# Designing a minibinder for an HD domain-containing protein

The target is an HD domain-containing protein from a Thermoplasmata archaeon.

Target sequence: MDPVEDDPRTSLCREVATSNGPMKPSHDLDHVRRVVALARHIARVEGADEVLVACAAYLHDMERGREDAGGEDHAVAGARMARDVLGGSDLFGDREVELVAGAIASHRYRSGPPPSTLEAQCLHDADKLDALGAVGVGRAYMMAGEHGQRLHNRVGGNETARHVGDIDHSRYSPVEEYTVKLRHLPDRMTTEEGRRIARRRAEFMASFFEELEAEVGGSR

Starting binder: GLTEAERVEARRIGARLYAQAMFEAMERLARAGSDSADDEAVLTREAIEVLESYYRRLREYVEENPGDEVAALALKMVEKYLRRLRRR

The predicted pose of the binder on its target:
Amino acid sequence: MDPVEDDPRTSLCREVATSNGPMKPSHDLDHVRRVVALARHIARVEGADEVLVACAAYLHDMERGREDAGGEDHAVAGARMARDVLGGSDLFGDREVELVAGAIASHRYRSGPPPSTLEAQCLHDADKLDALGAVGVGRAYMMAGEHGQRLHNRVGGNETARHVGDIDHSRYSPVEEYTVKLRHLPDRMTTEEGRRIARRRAEFMASFFEELEAEVGGSR
Amino acid sequence: GLTEAERVEARRIGARLYAQAMFEAMERLARAGSDSADDEAVLTREAIEVLESYYRRLREYVEENPGDEVAALALKMVEKYLRRLRRR
């Protein structure tokens, strides 16, 4: 018995999430389920509304495979769709609809609206945590395979690595992704529990990539 | 009457059909190569067409299966989503 997963509101959002079409392996339904589990855990520790956090997590990637215009379009499009789904369901009050939609709109915070509620912070942290640790390494290499990237490259020889949107994938690797982006994600956490988990996951990633360097160089 | 679990099931069916209609509408516009694929009005019209077809099929099922009260409530939920789309 899981009272959060059995809540009618969560169950409706899970039904919608599982009705999406095929997703890339790096962003599939397993990713959604991991984010739900992480976001719920953070919500329990931080005192957020676990049901609404689960709802937002189930719906947060709905539009990733489909696009409007612009750089953060899937988060904004996803929030709009969440308002429609929840608003038509008779299971959510207006405040709950806006809380869930707002969390989705801000979950990829970089240059858009910052996460302004505890629930939005829980989703934001959970989504970024899935890019870290053992899961993060696995996902980075799945994405590298999807894009024809290398196993390893020498950081600093790819001048486009830090400029999003113009990556030469044939000269890029998860080593460079880690070095320029992923190792800095723990600094982006907005909750104490998110930071705690991020530090632990970052320790594993640092160890993994240190070992990878040694193996590539032939010393282990 | 319907149990609370059955009422929730009907709401889940309605939400699922709404979401599927939106995804199908987006796919249709993308396949057509429409430069208006991001236009909300065009997407809404397409989604209404798709959801209306789901509504008709569900209504036929309910007419053939009058004892399926969950499906009957689901039909009412789809009708609500249609009204919501049409008010845009």

Every structure and effect on binding described here comes from computation, not measurement.

## Mutant 1

Problem: I'm curious what you think: does Y81I hold the target more firmly than the starting binder, our first template?

Solution: No, less firmly, the prediction says. In helix 3, binder Tyr81 hydrogen-bonds to the backbone of target Val85 and Ser89 and rests against Val85 and Gly88. Isoleucine only grazes the target, probably because it lacks both the reach and the hydroxyl.

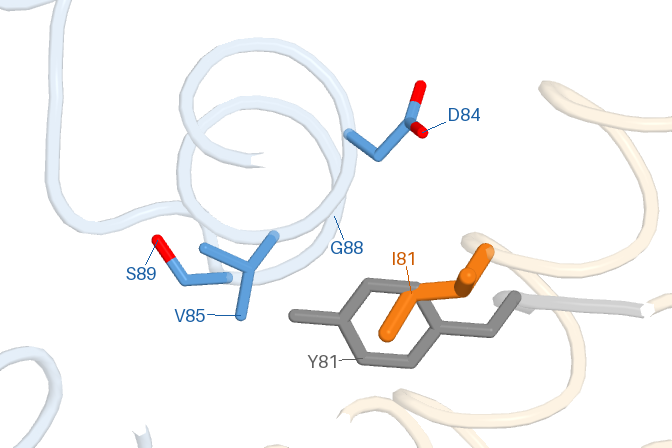
Y81I beside target Asp84, Val85, Gly88 and Ser89, with the old side chain gray, the new orange and target residues blue. Only one of the repeated predictions is pictured each time, with dashes for its possible hydrogen bonds; a bond that most other predictions lack is treated as absent in the text.

## Mutant 2

Problem: Is M77Q likely to strengthen binding?

Solution: Yes, binding is predicted to improve. Binder Met77, in helix 3, lies against target Ser89; glutamine instead hydrogen-bonds to the backbone of target Gly88. An amide may suit this exposed backbone better, although binder Tyr81 loses its bond to target Ser89. This mutant becomes the template.

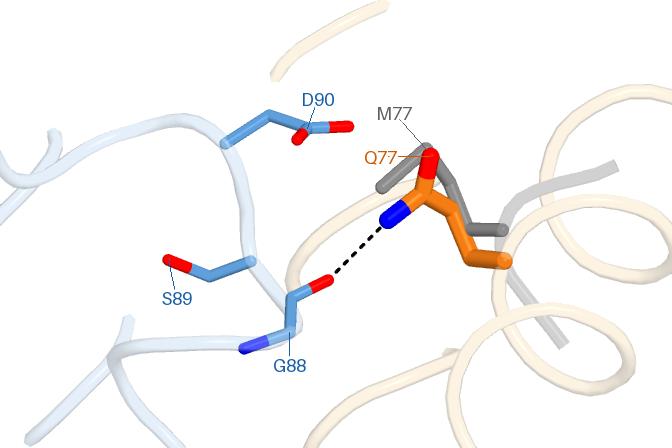
M77Q beside target Gly88, Ser89 and Asp90.

## Mutant 3

Problem: Does R16Q+M26F+E40M+R84E make the association less stable?

Solution: Yes, far less stable in the model, with no reliable placement of the binder. The template's Arg16 and Arg84 form salt bridges with target Glu15 and Asp84. Removing both positive charges plausibly hurts, but no substitution can be blamed alone.

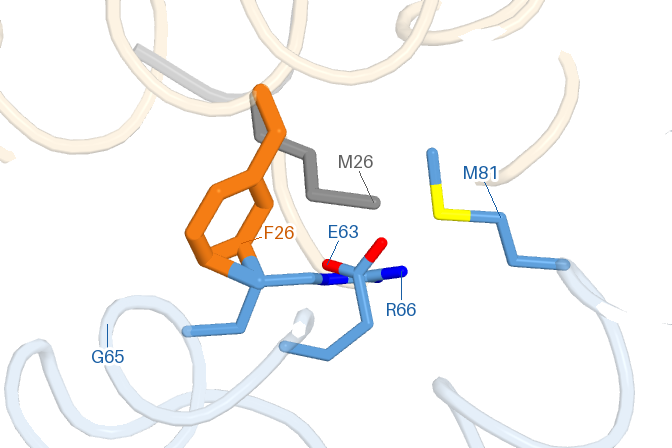
M26F near target Glu63, Gly65, Arg66 and Met81.

## Mutant 4

Problem: Rank R11Y against the template: which binds more strongly?

Solution: The mutant is predicted to be stronger. In helix 1, binder Arg11 bonds to the backbone of target Ser89 and touches Leu91. Tyrosine lies along target Ser89, Asp90 and Leu91 and hydrogen-bonds to Asp90, apparently fitting this loop more fully. R11Y joins the template.

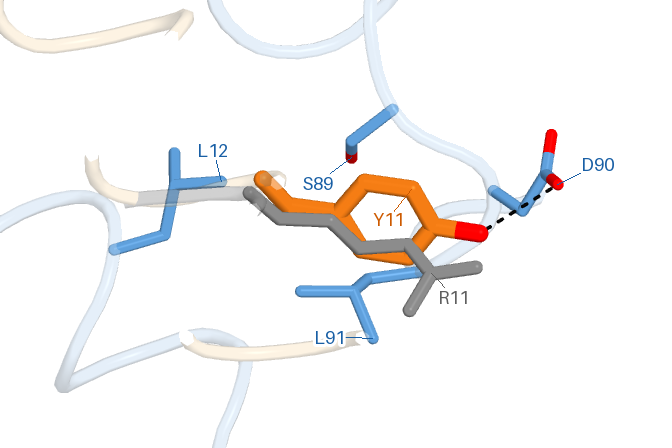
R11Y with target Leu12, Ser89, Asp90 and Leu91.

## Mutant 5

Problem: Would you expect R31A to leave the target more firmly bound?

Solution: No, the computed hold is far weaker. Neither residue at this helix 1 position keeps a steady target contact, yet the binder shifts on the target. The contacts do not explain why.

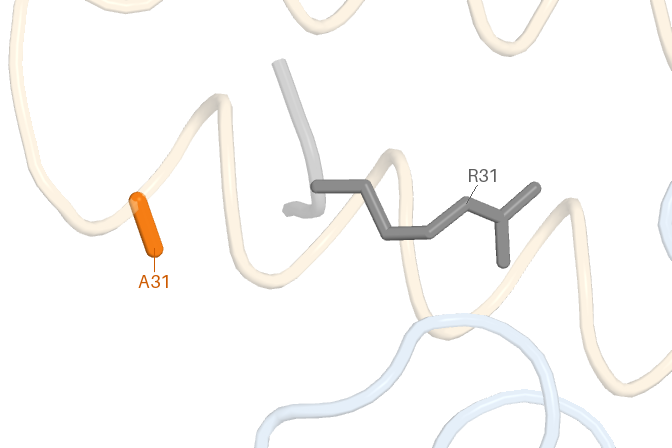
R31A, with the old binder overlaid on the new pose and no target residue near enough to draw.

## Mutant 6

Problem: Is V8W+R12N+A15V+Y18F likely to strengthen binding?

Solution: No, predicted binding weakens greatly. In helix 1, Trp8 and Val15 add nonpolar contacts, but Asn12 gives up arginine's hydrogen bond to target Ser11 and salt bridge to Glu15. Binder Phe18 cannot hydrogen-bond to target Asp84. Together, the polar losses may outweigh the added packing.

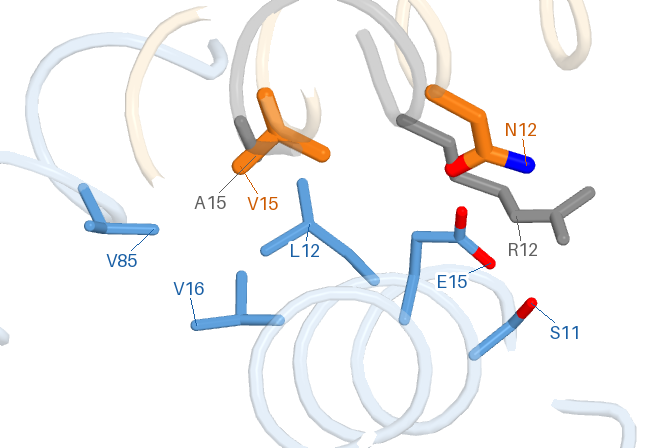
R12N+A15V with target Ser11, Leu12, Glu15, Val16 and Val85.

## Mutant 7

Problem: Does A19F destabilize the association?

Solution: Yes, modelled stability falls sharply. Binder Ala19, in helix 1, touches target Val16; phenylalanine also reaches Met62, Met81 and Val85. Those gains do not explain the result, though the ring may crowd the interface.

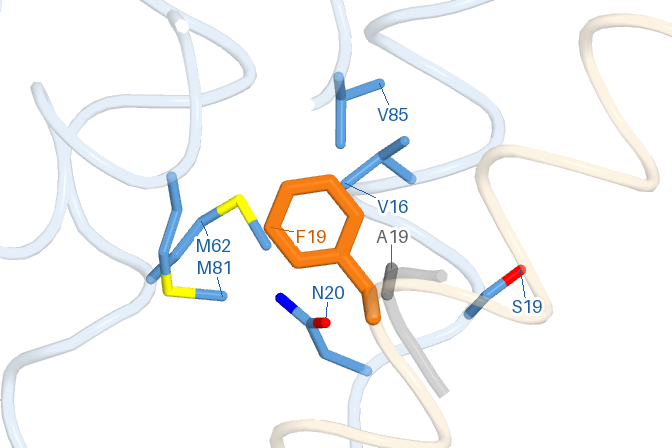
A19F among target Val16, Met62, Met81 and Val85.

## Mutant 8

Problem: Which binds more strongly, A15R or the template?

Solution: The template, by a wide predicted margin. Binder Ala15, in helix 1, sits against target Leu12, and the mutant finds no dependable arrangement. A long, charged side chain probably fits poorly on this nonpolar patch.

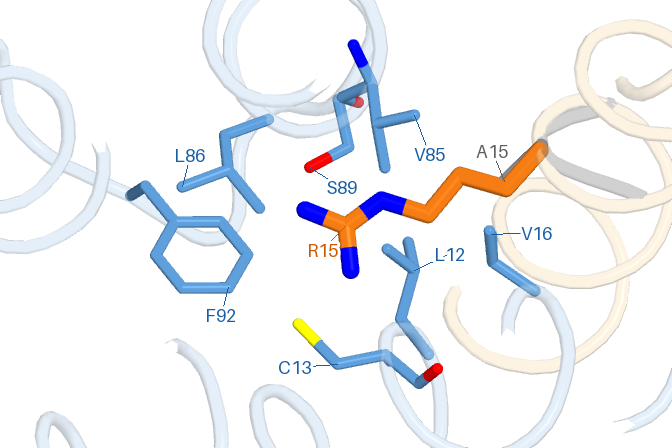
A15R overlaid on the template's pose, near target Leu12, Val16, Val85 and Phe92.

## Mutant 9

Problem: What is your guess: does A15M+Y18F+D39F+R84M hold the target more firmly?

Solution: No, much less firmly, as computed. Binder Met15 reaches beyond target Leu12 to Val16 and Val85, and Phe39, in a binder loop, meets target Arg66, Ala69 and Gly71. However, target Asp84 loses its hydrogen bond from binder Tyr18 and its salt bridge from Arg84. Those losses or crowding at position 15 could be responsible.

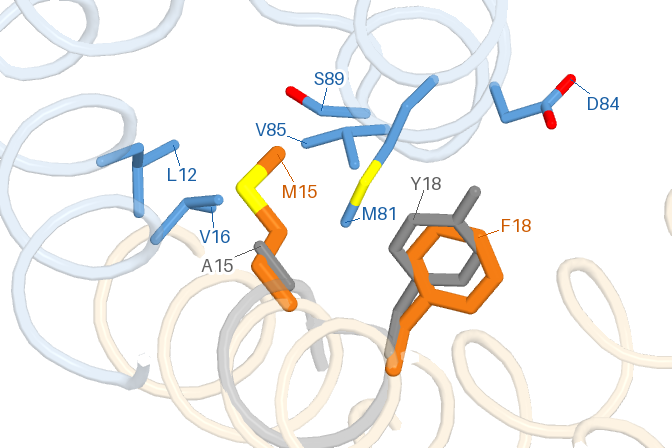
A15M+Y18F with target Leu12, Val16, Met81, Asp84 and Val85.

## Mutant 10

Problem: Is Y18D+M22Y+F23Y+S36T likely to improve binding?

Solution: No, it is predicted to weaken it severely, and the binder's placement becomes uncertain. Replacing binder Tyr18 with aspartate would put a negative charge near target Asp84, a possible cause that cannot be separated from the other substitutions.

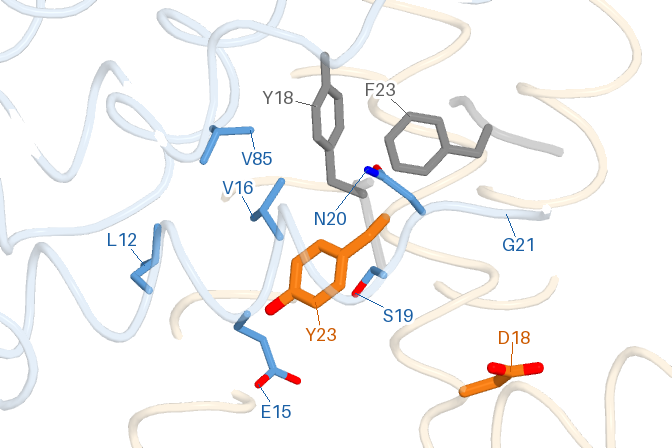
Y18D+F23Y overlaid on the template's pose, near target Val16, Asn20, Gly21 and Val85.

## Mutant 11

Problem: Does R16Y make the complex less stable?

Solution: Yes, far less stable by prediction. Tyrosine preserves this helix 1 position's packing against target Glu15 and Ser19 but loses the salt bridge to Glu15. The charge therefore seems to be what matters.

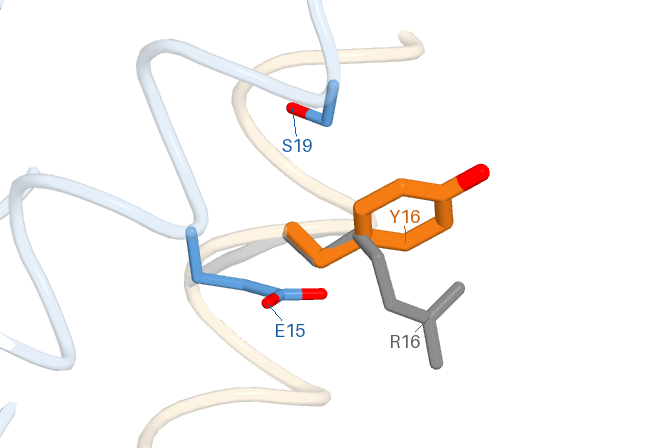
R16Y beside target Glu15 and Ser19.

## Mutant 12

Problem: Rank A15G against the template: which holds tighter?

Solution: The template is expected to hold tighter. Without alanine's methyl group, binder position 15 only brushes target Leu12, and binder Arg12 loses its contact there too. Glycine may also loosen the helix.

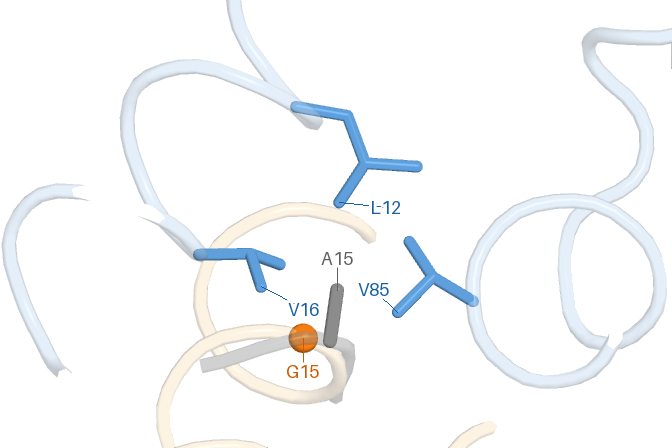
A15G with target Leu12, Val16 and Val85.

## Mutant 13

Problem: I wonder, does A15F leave the target more firmly bound?

Solution: No, far less firmly in the model, which yields no trustworthy bound arrangement. The space that binder Ala15 fills beside target Leu12 seems too small for a ring.

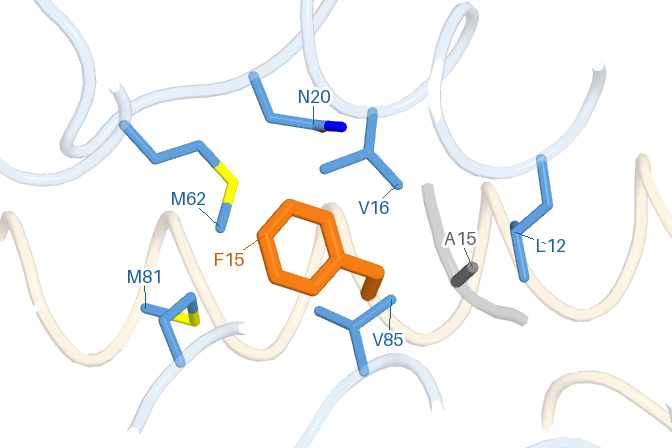
A15F near target Leu12, Val16, Met81 and Val85.

## Mutant 14

Problem: Is S36I likely to strengthen binding?

Solution: No, it is predicted to be about neutral. Ser36, in a binder loop, only skims target Gly71, and isoleucine makes no lasting contact, so little seems at stake. The template keeps serine.

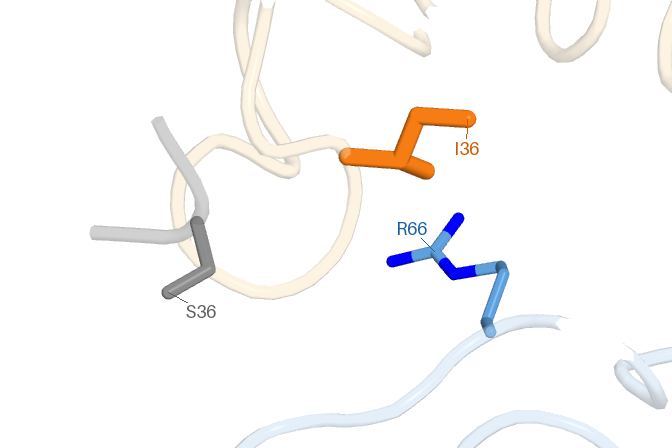
S36I near target Arg66, with the old binder overlaid on the new pose.

## Mutant 15

Problem: Does Y18P make the association less stable?

Solution: Yes, computed stability drops steeply, and no convincing complex emerges. Binder Tyr18 packs against target Asp84 and Val85 and hydrogen-bonds to Asp84. Proline has neither the aromatic ring nor the hydroxyl, and probably distorts helix 1.

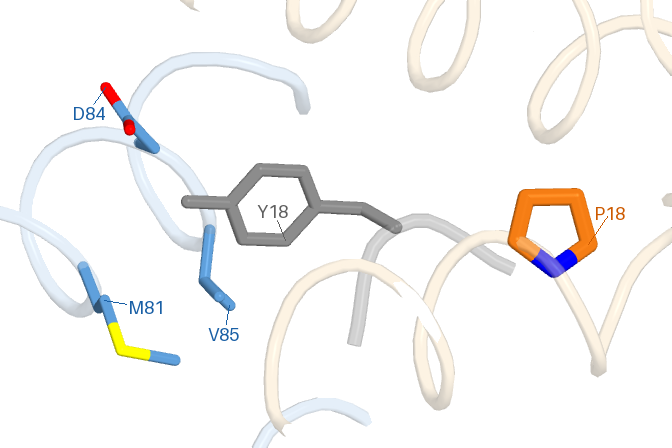
Y18P overlaid on the template's pose, beside target Met81, Asp84 and Val85.

## Mutant 16

Problem: Between Y11F and the template, which binds more strongly?

Solution: The template, according to the prediction. Phenylalanine still touches target Asp90 and Leu91 but loses the hydrogen bond to Asp90 and the contact with Ser89. The hydroxyl of binder Tyr11 appears to earn its place.

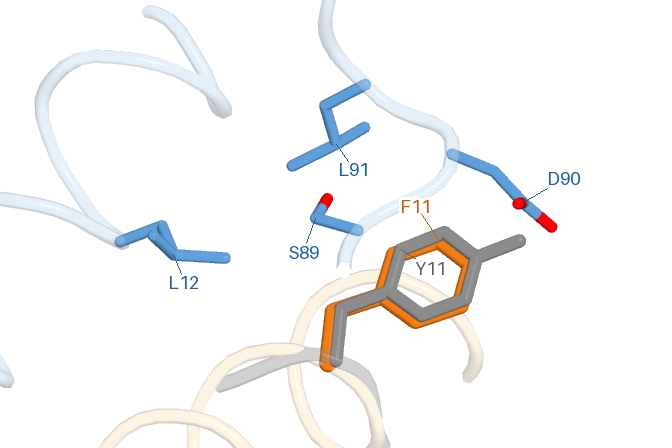
Y11F with target Leu12, Ser89, Asp90 and Leu91.

## Mutant 17

Problem: I'd welcome your view: does V8N+M22K+M26R+R84I hold the target more firmly?

Solution: Yes, more firmly, as modelled. In helix 1, Lys22 and Arg26 both form salt bridges with target Glu63, replacing methionine packing against target Met81, Glu63 and Arg66. Binder Asp38 gains a backbone hydrogen bond, and Glu40 a salt bridge, to target Arg66. Binder Asn8 touches target Pro8, as valine does.

There are possible costs: binder Arg26 sits near the like-charged target Arg66, and binder Ile84 touches target Asp84 without arginine's salt bridge. The new charge pairs plausibly outweigh these, though no substitution is tested alone. All four join the template.

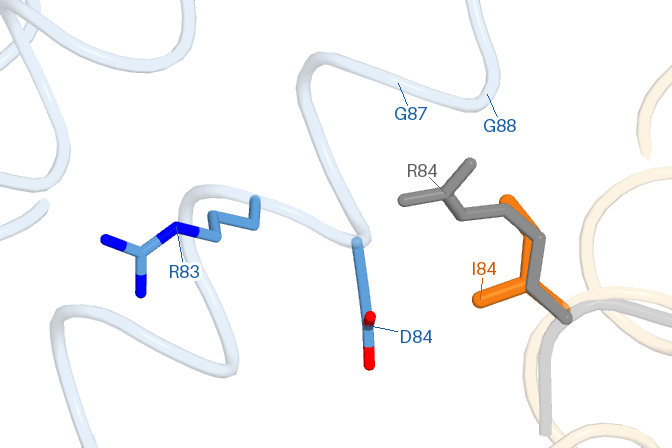
R84I beside target Arg83, Asp84, Gly87 and Gly88.

## What the target favors

The best design is V8N+R11Y+M22K+M26R+M77Q+R84I. It is predicted to bind far better than the starting binder, and its interface is modelled with confidence.

Final binder: GLTEAERNEAYRIGARLYAQAKFEARERLARAGSDSADDEAVLTREAIEVLESYYRRLREYVEENPGDEVAALALKQVEKYLRILRRR

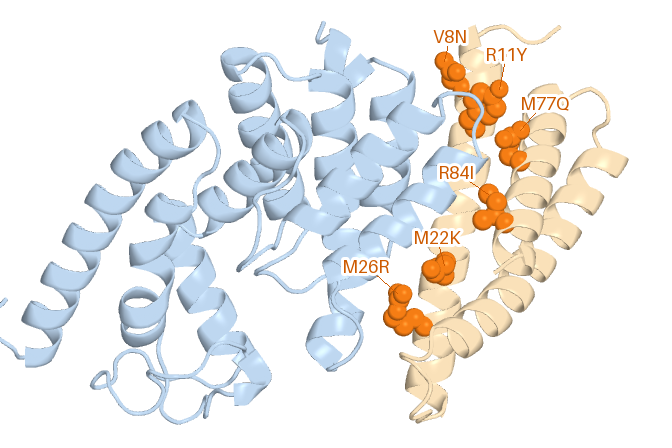
The final complex, with the target pale blue, the binder pale orange and side chains that differ from the start as orange spheres.

The predictions favor tyrosines that both pack and hydrogen-bond: binder Tyr11 at target Asp90, binder Tyr81 at the backbone of target Val85, and probably binder Tyr18 at target Asp84, although its hydroxyl is never tested alone. Glutamine is preferred to methionine at binder position 77, though its bond to target Gly88 is absent from the final model.

They also favor complementary charges, most clearly binder Arg16 against target Glu15. Binder Arg12 near target Ser11 and Glu15, and binder Lys22 and Arg26 facing target Glu63, have support only from combined substitutions. At binder position 15, alanine seems to fit target Leu12 best: glycine offers too little, and every mutant with a larger residue there fares far worse.

Finally, the predictions argue against bulk at binder positions 15 and 19, proline at 18, and trading the polar groups at 11, 16 and 81 for packing alone. They also favor keeping binder Arg31, even though it makes no steady contact with the target.